The target was a DUF3126 domain-containing protein.

Target sequence: MKPAEIQAVQAHLRRLLGTQKLTIRAAQTRNGPVELLVDGETIGTVDRDDEDGEVAYHITISVLSEDLPLN

Starting antibody Fv, numbered sequentially along each chain: VH: QVQLVQSGAEVKKPGSSVKVSCKASGGTLNSYLVSWVRQAPGQGLEWMGGIFPSDGDTNYAQKFQGRVTITADESTSTAYMELSSLRSEDTAVYYCARDKGRFRSDFYLEIWGQGTMVTVSS VL: DIQMTQSPSTLSASVGDRVTITCRASQSVYRLLAWYQQKPGKAPKLLIYKASRLQSGVPSRFSGSGSGTEFTLTISSLQPDDFATYYCQQTFELPITFGGGTKVEIK

Computed backbone of the complex, before any changes:
């Protein structure tokens, strides 16, 4: 994703979800993912999809069991 | 328990190269960033670079760009760091470290090798 | 590159003291900060990750706080085992960068 796309998707998600704590971070390595952070925590990835002649941005959120208050 | 075992201490002359190995036992390196961190005597910690062994993707700190090469052998769970054009300032303990491995980000160096002393002297 | 600045460089304290070490980042790293303990001749040991989460096996007298550009490591009641050098580390972006370290010495 280009920097302008990252900023646009970030602004849109902040508005849609009602939080300024959301940040999208560019890939840190050649093969690395574009990542979604909330309040300093990585929670998922952003994938650009343009296969059907339309551009969409897919958000995958992963909840790690170590982050849950389970035994 | 995962352990990182590094190759032994080395004494090198200026201008030469050193290659340090880091082998995982009791686990794998494949899903992790494997980092190389050095520490000169009496000094702080300095990240040199790292590799994702699963696809060979690397990142090097600018200070070491062009002198450091980090590689991995997925089949033997071993990472390597080679530093060329050695100078006396490269005298340090060299550590390998593996992160927690939850994402391909957020690199918290959870498991460390024992360190390899590299001495560069004429 | 993100510069990490620790203070103080050296701290003298007695067993039982409350010890606070500060780490500042040159730009926001959000909560993507770790603290390490290192004793002479040993590899660093992860103490705190995500700014405030205690690594498994680390005594509860250690705590971390902060976000953005300012962070603290606190030892609530210093024990003999805690005399060591402490490093902060950001992981918001590569290259990973460390603070210069804080040596905690016996008073």
């Amino acid at each position: 994703m280009k920097p302008a796309e990252i900023q646009a998707v970030q602004a849109h998600l902040r508005r849609l979800l009602g939080t300024q704590k959301l940040t999208i971070r560019a890939a840190q390595t050649r093969n690395g993912p574009v990542e979604l952070l909330v309040d300093g925590e990585t929670i998922g990835t952003v994938d650009r999809d343009d296969e059907d002649g339309e551009v969409a941005y897919h958000i995958t959120i992963s909840v790690l069991s170590e982050d849950l208050p389970l035994n | 328990q995962v352990q990182l075992v590094q190759s032994g201490a080395e004494v090198k002359k200026p201008g030469s190269s050193v290659k340090v190995s880091c082998k995982a036992s009791g686990g794998t390196l494949n899903s992790y960033l494997v980092s190389w961190v050095r520490q000169a005597p009496g000094q702080g910690l300095e990240w040199m670079g790292g590799i994702f062994p699963s696809d060979g993707d690397t990142n090097y700190a600018q200070k070491f760009q062009g002198r450091v090469t980090i590689t991995a052998d997925e089949s033997t769970s071993t990472a390597y760091m080679e530093l060329s054009s050695l100078r006396s300032e490269d005298t340090a303990v060299y550590y390998c470290a593996r992160d927690k491995g939850r994402f391909r980000s957020d690199f918290y160096l959870e498991i460390w090798g024992q360190g390899t002393m590299v001495t560069v002297s004429s | 590159d993100i510069q990490m600045t620790q203070s103080p460089s050296t701290l003298s304290a007695s067993v039982g003291d409350r010890v606070t070490i500060t780490c500042r980042a040159s730009q926001s790293v959000y909560r993507l900060l770790a603290w390490y303990q290192q004793k002479p001749g040993k590899a660093p040991k992860l103490l705190i990750y995500k700014a405030s989460r205690l690594q498994s096996g680390v005594p509860s007298r250690f705590s971390g706080s902060g976000s953005g550009t300012e962070f603290t490591l606190t030892i609530s009641s210093l024990q003999p085992d805690d005399f060591a050098t402490y490093y902060c580390q950001q992981t918001f972006e590569l290259p990973i960068t460390f603070g210069g370290g804080t040596k905690v010495e016996i008073k």

All structures and binding effects described here were computed, and none was measured.

The first mutant combined VH R102Y in CDR-H3 with VL R53W in CDR-L2. In silico, its affinity declined relative to the baseline, the starting design. Both swaps traded a positive charge for an aromatic ring, but neither antibody could be placed reliably on the target, so contacts offered no explanation.

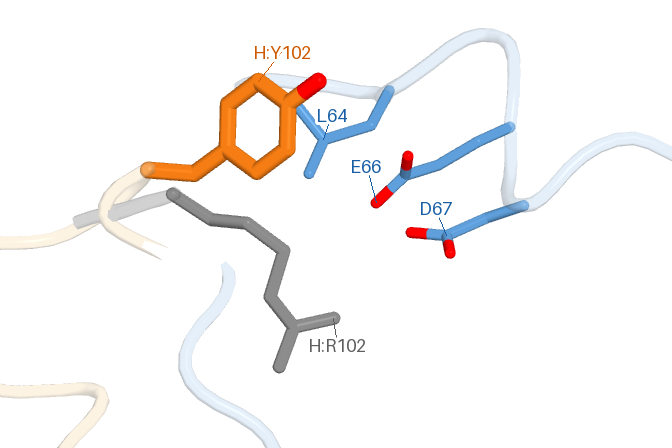
VH R102Y near the target's L64, E66 and D67, with the old side chain in gray, the new one in orange and target residues in blue. Dashes in these pictures mark polar contacts in a single prediction; the text follows the consensus of the predictions, so the two can differ.

In the mutant carrying VH R102A with the CDR-L3 swaps VL E93Y and L94K, the predicted interaction with the target was weakened. The binding mode remained unresolved, and the three swaps were dropped.

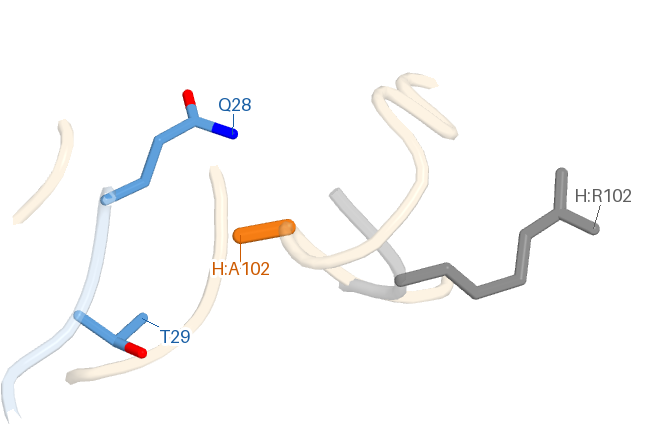
VH R102A near the target's Q28 and T29, with the old binder laid onto the new pose.

Following VH R104L alone, the antibody was predicted to bind more weakly. A hydrophobic side chain replaced a charged one in CDR-H3, but with no settled orientation, the loss could not be traced to a contact. VH R104 stayed.

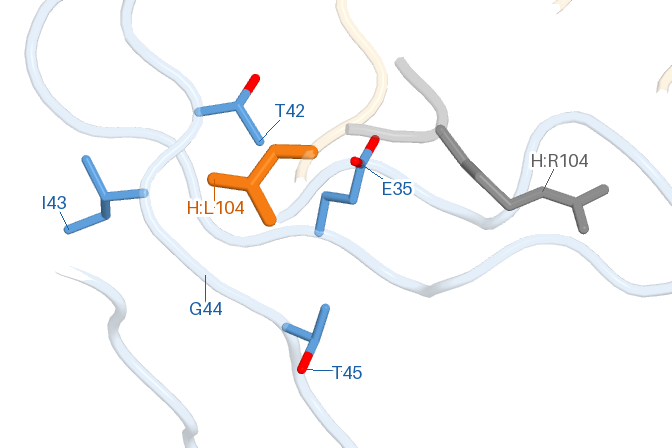
VH R104L near the target's E35 and T42 to T45, with the old binder laid onto the new pose.

The next mutant joined VH D57E in CDR-H2 to VL L32Y in CDR-L1 and VL F92E. Its computed affinity fell below the baseline's. It added negative charge and a larger ring, yet still had no dependable position on the target, and was set aside.

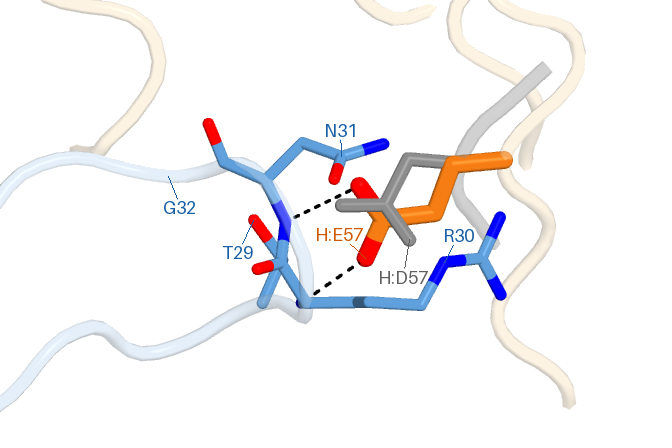
VH D57E near the target's T29, R30, N31 and G32.

With VH D106Y, the modelled interaction was weakened. Exchanging this CDR-H3 acid for an aromatic ring did not define an interface, and the baseline stood.

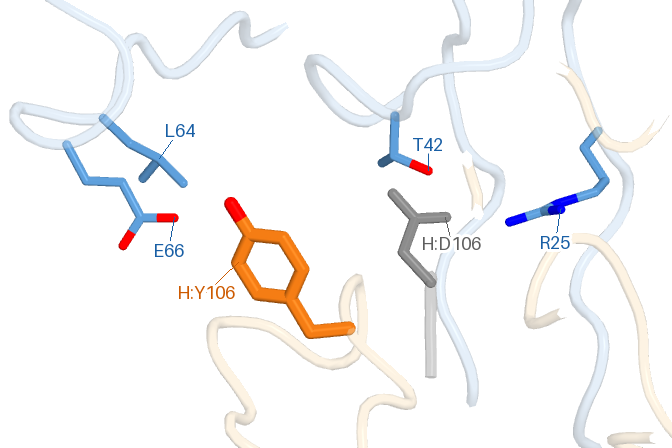
VH D106Y near the target's R25, T42, L64 and E66.

After VL E93H, the antibody was expected to bind about as strongly as before. The glutamate had no assignable partner, and the histidine only grazed the target's Q28. The swap was not kept.

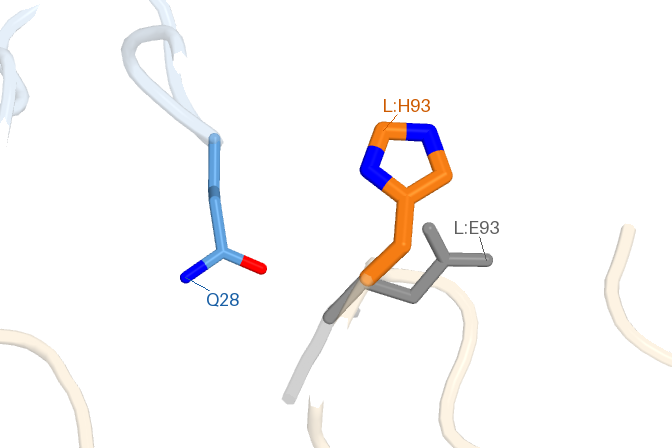
VL E93H beside the target's Q28.

Another mutant paired the framework swap VL Y49P with VL E93D. Its affinity declined in silico. Proline can strain a framework strand, but the placement was too uncertain to implicate either swap, and both were discarded.

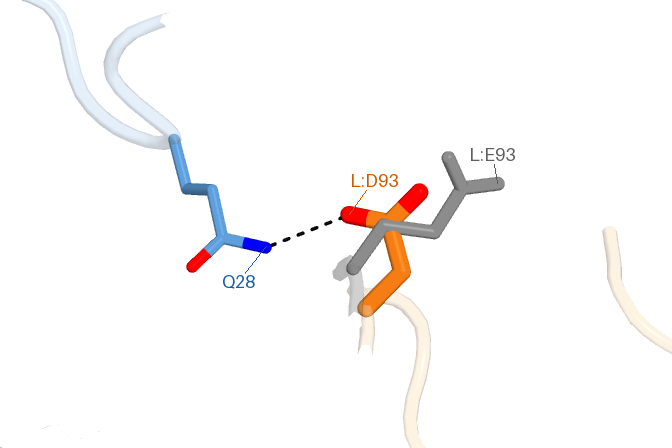
VL E93D near the target's Q28.

In the VH D106G and VL R53G mutant, the predicted interaction was weakened. Two charged side chains gave way to flexible glycines, again without a trustworthy binding mode to interpret. The starting design remained the baseline.

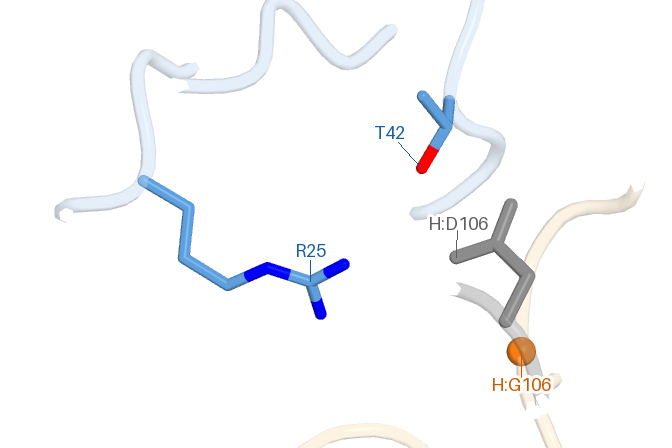
VH D106G near the target's R25 and T42.

Following VH G101Y, VH D106R and VL Y49R, the antibody was predicted to bind more strongly. A defined interface appeared around the target's L64 and the helical residues S65 to D67. VH Y101 lay against L64 and E66 and hydrogen-bonded to S65 and the E66 backbone. VH R106 rested on L64 and formed a salt bridge with E66. VL R49 bridged to both E66 and D67, also contacting E66 and hydrogen-bonding to its backbone.

Positive charge plausibly suited this acidic patch, which would fit the failure of tyrosine and glycine at VH 106, although no swap could be credited alone. All three entered the baseline.

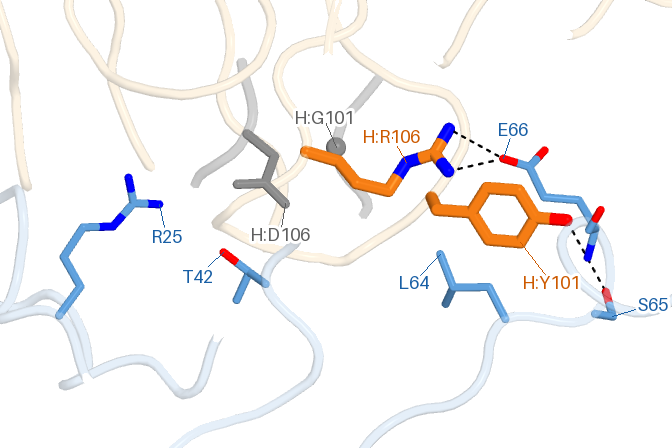
VH D106R and G101Y with the target's R25, T42, L64, S65 and E66.

The next mutant carried VL R49K, F92S and E93L. Its computed affinity dropped relative to the new baseline, and the binding mode became uncertain again. Lysine kept the charge of VL R49 but lacked its broad hydrogen-bonding group. Serine removed the VL F92 ring that had covered the target's G40, while VL E93 had only skimmed R25 and Q28. Any of these changes might have contributed, and none was kept.

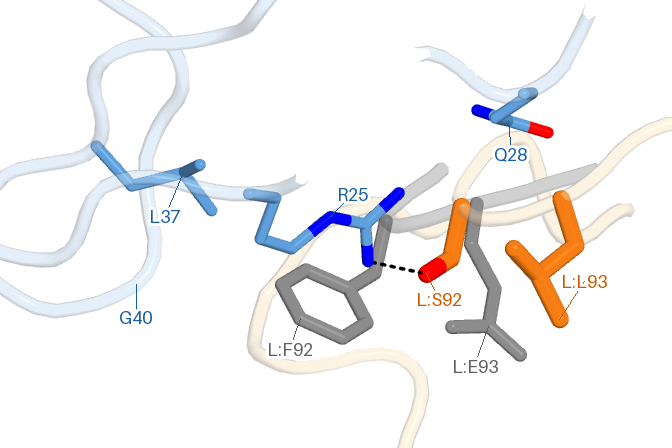
VL F92S and E93L with the target's R25, Q28, L37 and G40.

In the mutant combining VH D55R in CDR-H2 with VH R104L, the modelled interaction was strengthened. VH D55 had brushed the target's N31, whereas arginine settled against G32. VH R104 had hovered by the T29 to P33 loop, whereas leucine nestled among T42, I43, S62 and L64, a largely nonpolar surface. Nearby, VH F103 lost contact with T42 and I43, and VH D57, Y101 and S105 gained hydrogen bonds.

Both swaps were carried forward. Since R104L alone had been unfavorable in the starting design, any benefit from it probably depended on the intervening changes or on VH R55.

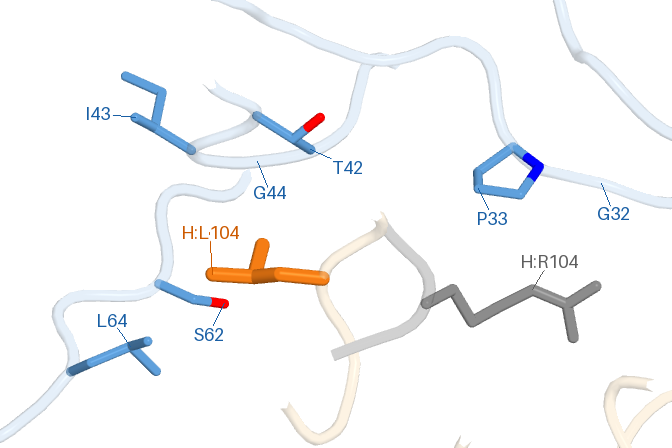
VH R104L with the target's G32, P33, T42, I43, G44, S62 and L64.

After VH R106I and VL E93R, the antibody was expected to bind more weakly. In the baseline, VH R106 formed salt bridges with the target's E41 and D67 and a hydrogen bond to the T42 backbone. Isoleucine held no lasting contact, and VH L104 slipped off L64. VL R93 also brought a positive charge close to the target's R25. Lost attraction and added repulsion were both plausible causes, despite new bridges from VL R49 and K50 to D67. The baseline was unchanged.

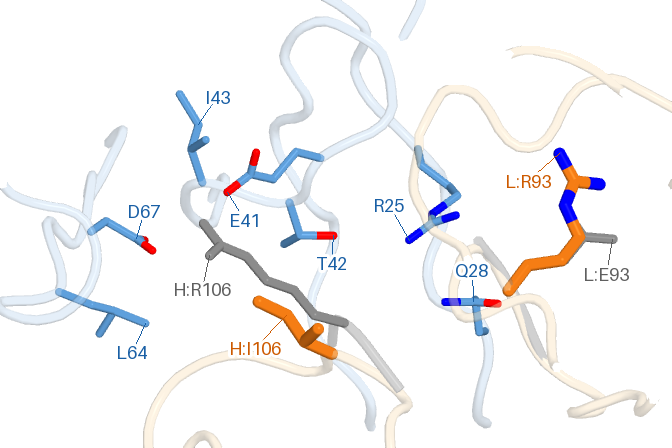
VH R106I and VL E93R with the target's R25, Q28, E41, T42, I43, L64 and D67.

A further mutant combined VH T58L in CDR-H2, VH L104V and VL E93Y. In silico, its affinity was on par with the baseline. Of the four target residues that VH L104 had touched, the shorter valine retained only L64, while the other two positions stayed peripheral. The antibody shifted, losing VH D57 contacts with T29 and N31 but gaining others, including a salt bridge from VH R55 to D47. These exchanges may have balanced out, and the swaps were not adopted.

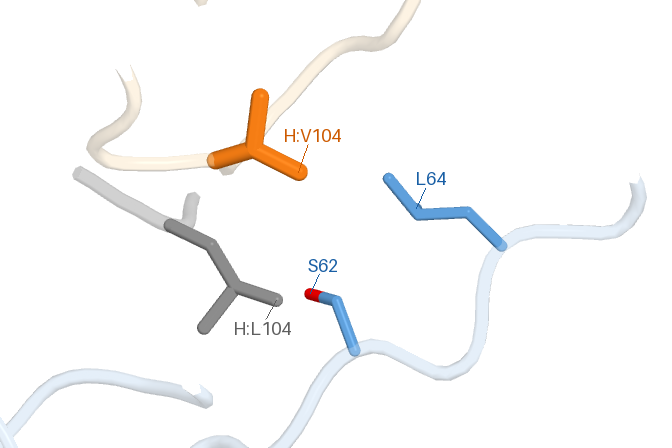
VH L104V with the target's S62 and L64, with the old binder laid onto the new pose.

With VH T58A, VH Y108L in CDR-H3 and VL R49Y, the predicted interaction was preserved. VH 58 remained marginal, and VH 108 had no persistent contact in either form. The restored VL Y49 replaced a salt bridge to the target's E66 with a hydrogen bond and close contact, while VL K50 and R53 gained bridges to D67 and E66. Arginine at VL 49 thus seemed dispensable here, perhaps because its neighbors supplied the charge. The baseline was retained.

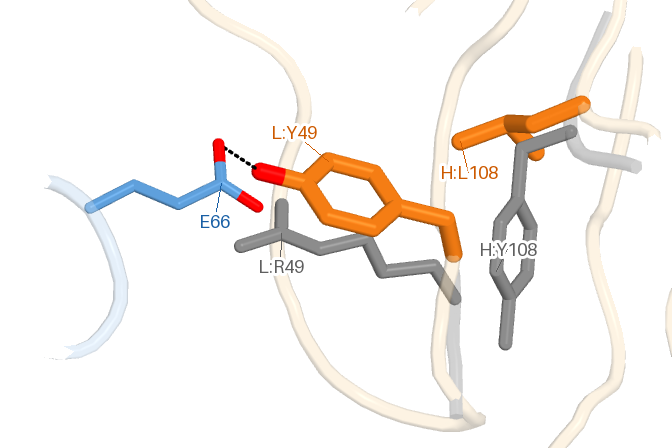
VL R49Y and VH Y108L, shown with the target's E66.

Following VH R55D and L104Q, the antibody was predicted to bind more weakly. The aspartate gave up arginine's contact with the target's G32 and only grazed N31. Glutamine kept all four of leucine's partners and added hydrogen bonds to the I43 and S62 backbones, but VH D57 lost a hydrogen bond to N31 and VH R106 lost one to T42. The cost of burying a polar amide may have outweighed its new bonds, or the reversal at VH 55 may have been responsible. Neither swap was kept.

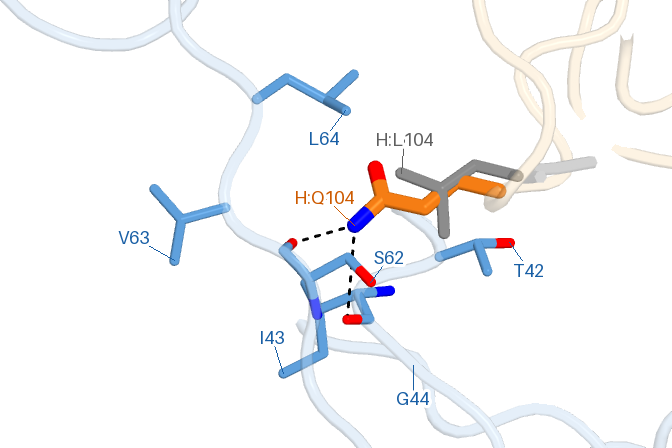
VH L104Q with the target's T42, I43, G44, S62, V63 and L64.

The next mutant carried only VL L32Q. Its computed affinity improved over the baseline. Both side chains lay against the target's G40 and E41, so the contacts did not explain the gain, although an amide might sit more comfortably than leucine beside a carboxylate. VL Q32 joined the baseline.

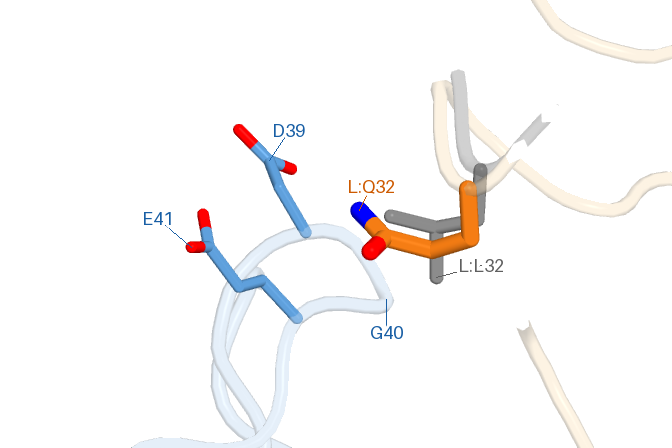
VL L32Q with the target's D39, G40 and E41.

In the mutant with VH F52V and N59H in CDR-H2 and VH S105P in CDR-H3, the modelled interaction was strengthened. Valine lost the ring's contact with the target's T29, and histidine lost asparagine's hydrogen bond to the Q28 backbone. Proline gave up serine's hydrogen bonds to E35 and T42 but fitted against P33, E35 and T42. VH L104 extended to G44, and VH R106 moved from E41 to L64 and E66. A stiffer, better-seated CDR-H3 was a plausible cause, though proline was never tested alone. All three swaps were kept.

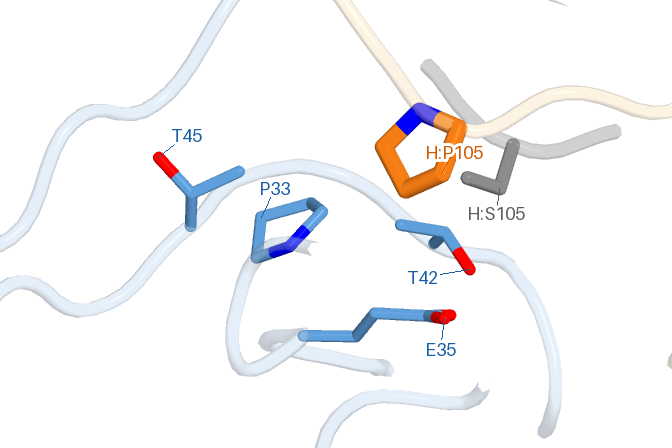
VH S105P with the target's P33, E35, T42 and T45.

This design was the best overall, with a confidently modelled interface and far stronger predicted binding than the start. It carried VH F52V, D55R, N59H, G101Y, R104L, S105P and D106R, together with VL L32Q and Y49R.

Final design: VH: QVQLVQSGAEVKKPGSSVKVSCKASGGTLNSYLVSWVRQAPGQGLEWMGGIVPSRGDTHYAQKFQGRVTITADESTSTAYMELSSLRSEDTAVYYCARDKYRFLPRFYLEIWGQGTMVTVSS VL: DIQMTQSPSTLSASVGDRVTITCRASQSVYRQLAWYQQKPGKAPKLLIRKASRLQSGVPSRFSGSGSGTEFTLTISSLQPDDFATYYCQQTFELPITFGGGTKVEIK

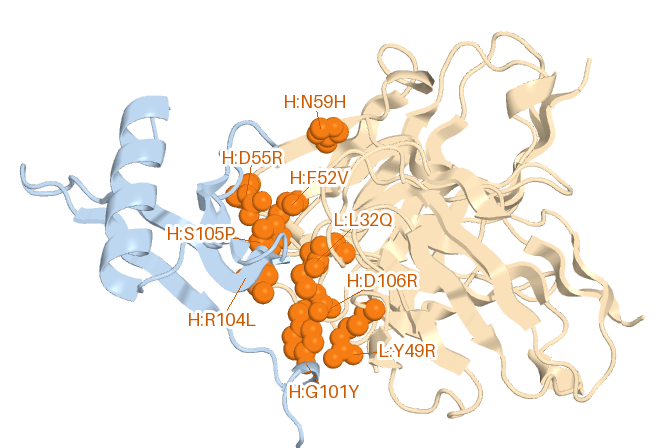
The whole final complex, with the target in pale blue, the binder in pale orange and side chains that differ from the start as orange spheres.

The predictions favored a binder that met the target's acidic residues with positive charge and covered the neighboring surface with nonpolar groups. VH R106, VL R49 and VL K50 shared the target's E41, E66 and D67, although tyrosine was tolerated at VL 49. VH Y101 offered a ring to L64 and a hydrogen bond to S65, with VH F103 also resting on L64. The surface formed by T42 to G44, S62 and L64 suited an aliphatic residue at VH 104, next to a compact proline at VH 105.

Around this core, the models favored polar partners for the target's T29 to G32 loop, supplied by VH R55 and D57, and glutamine over leucine at VL 32 beside E41. VL Y30 and F92 laid rings against G40, and the backbones of VL F92 and L94 hydrogen-bonded to R25 and Q28. Changes at VH 58 and 108 appeared to offer little.

The predictions argued against removing the charge at VH 106, placing arginine at VL 93 near the target's R25, shrinking VL F92, or pairing an acid at VH 55 with a polar residue at VH 104. Each caution came from a mutant with several swaps, and applied most securely to that combination.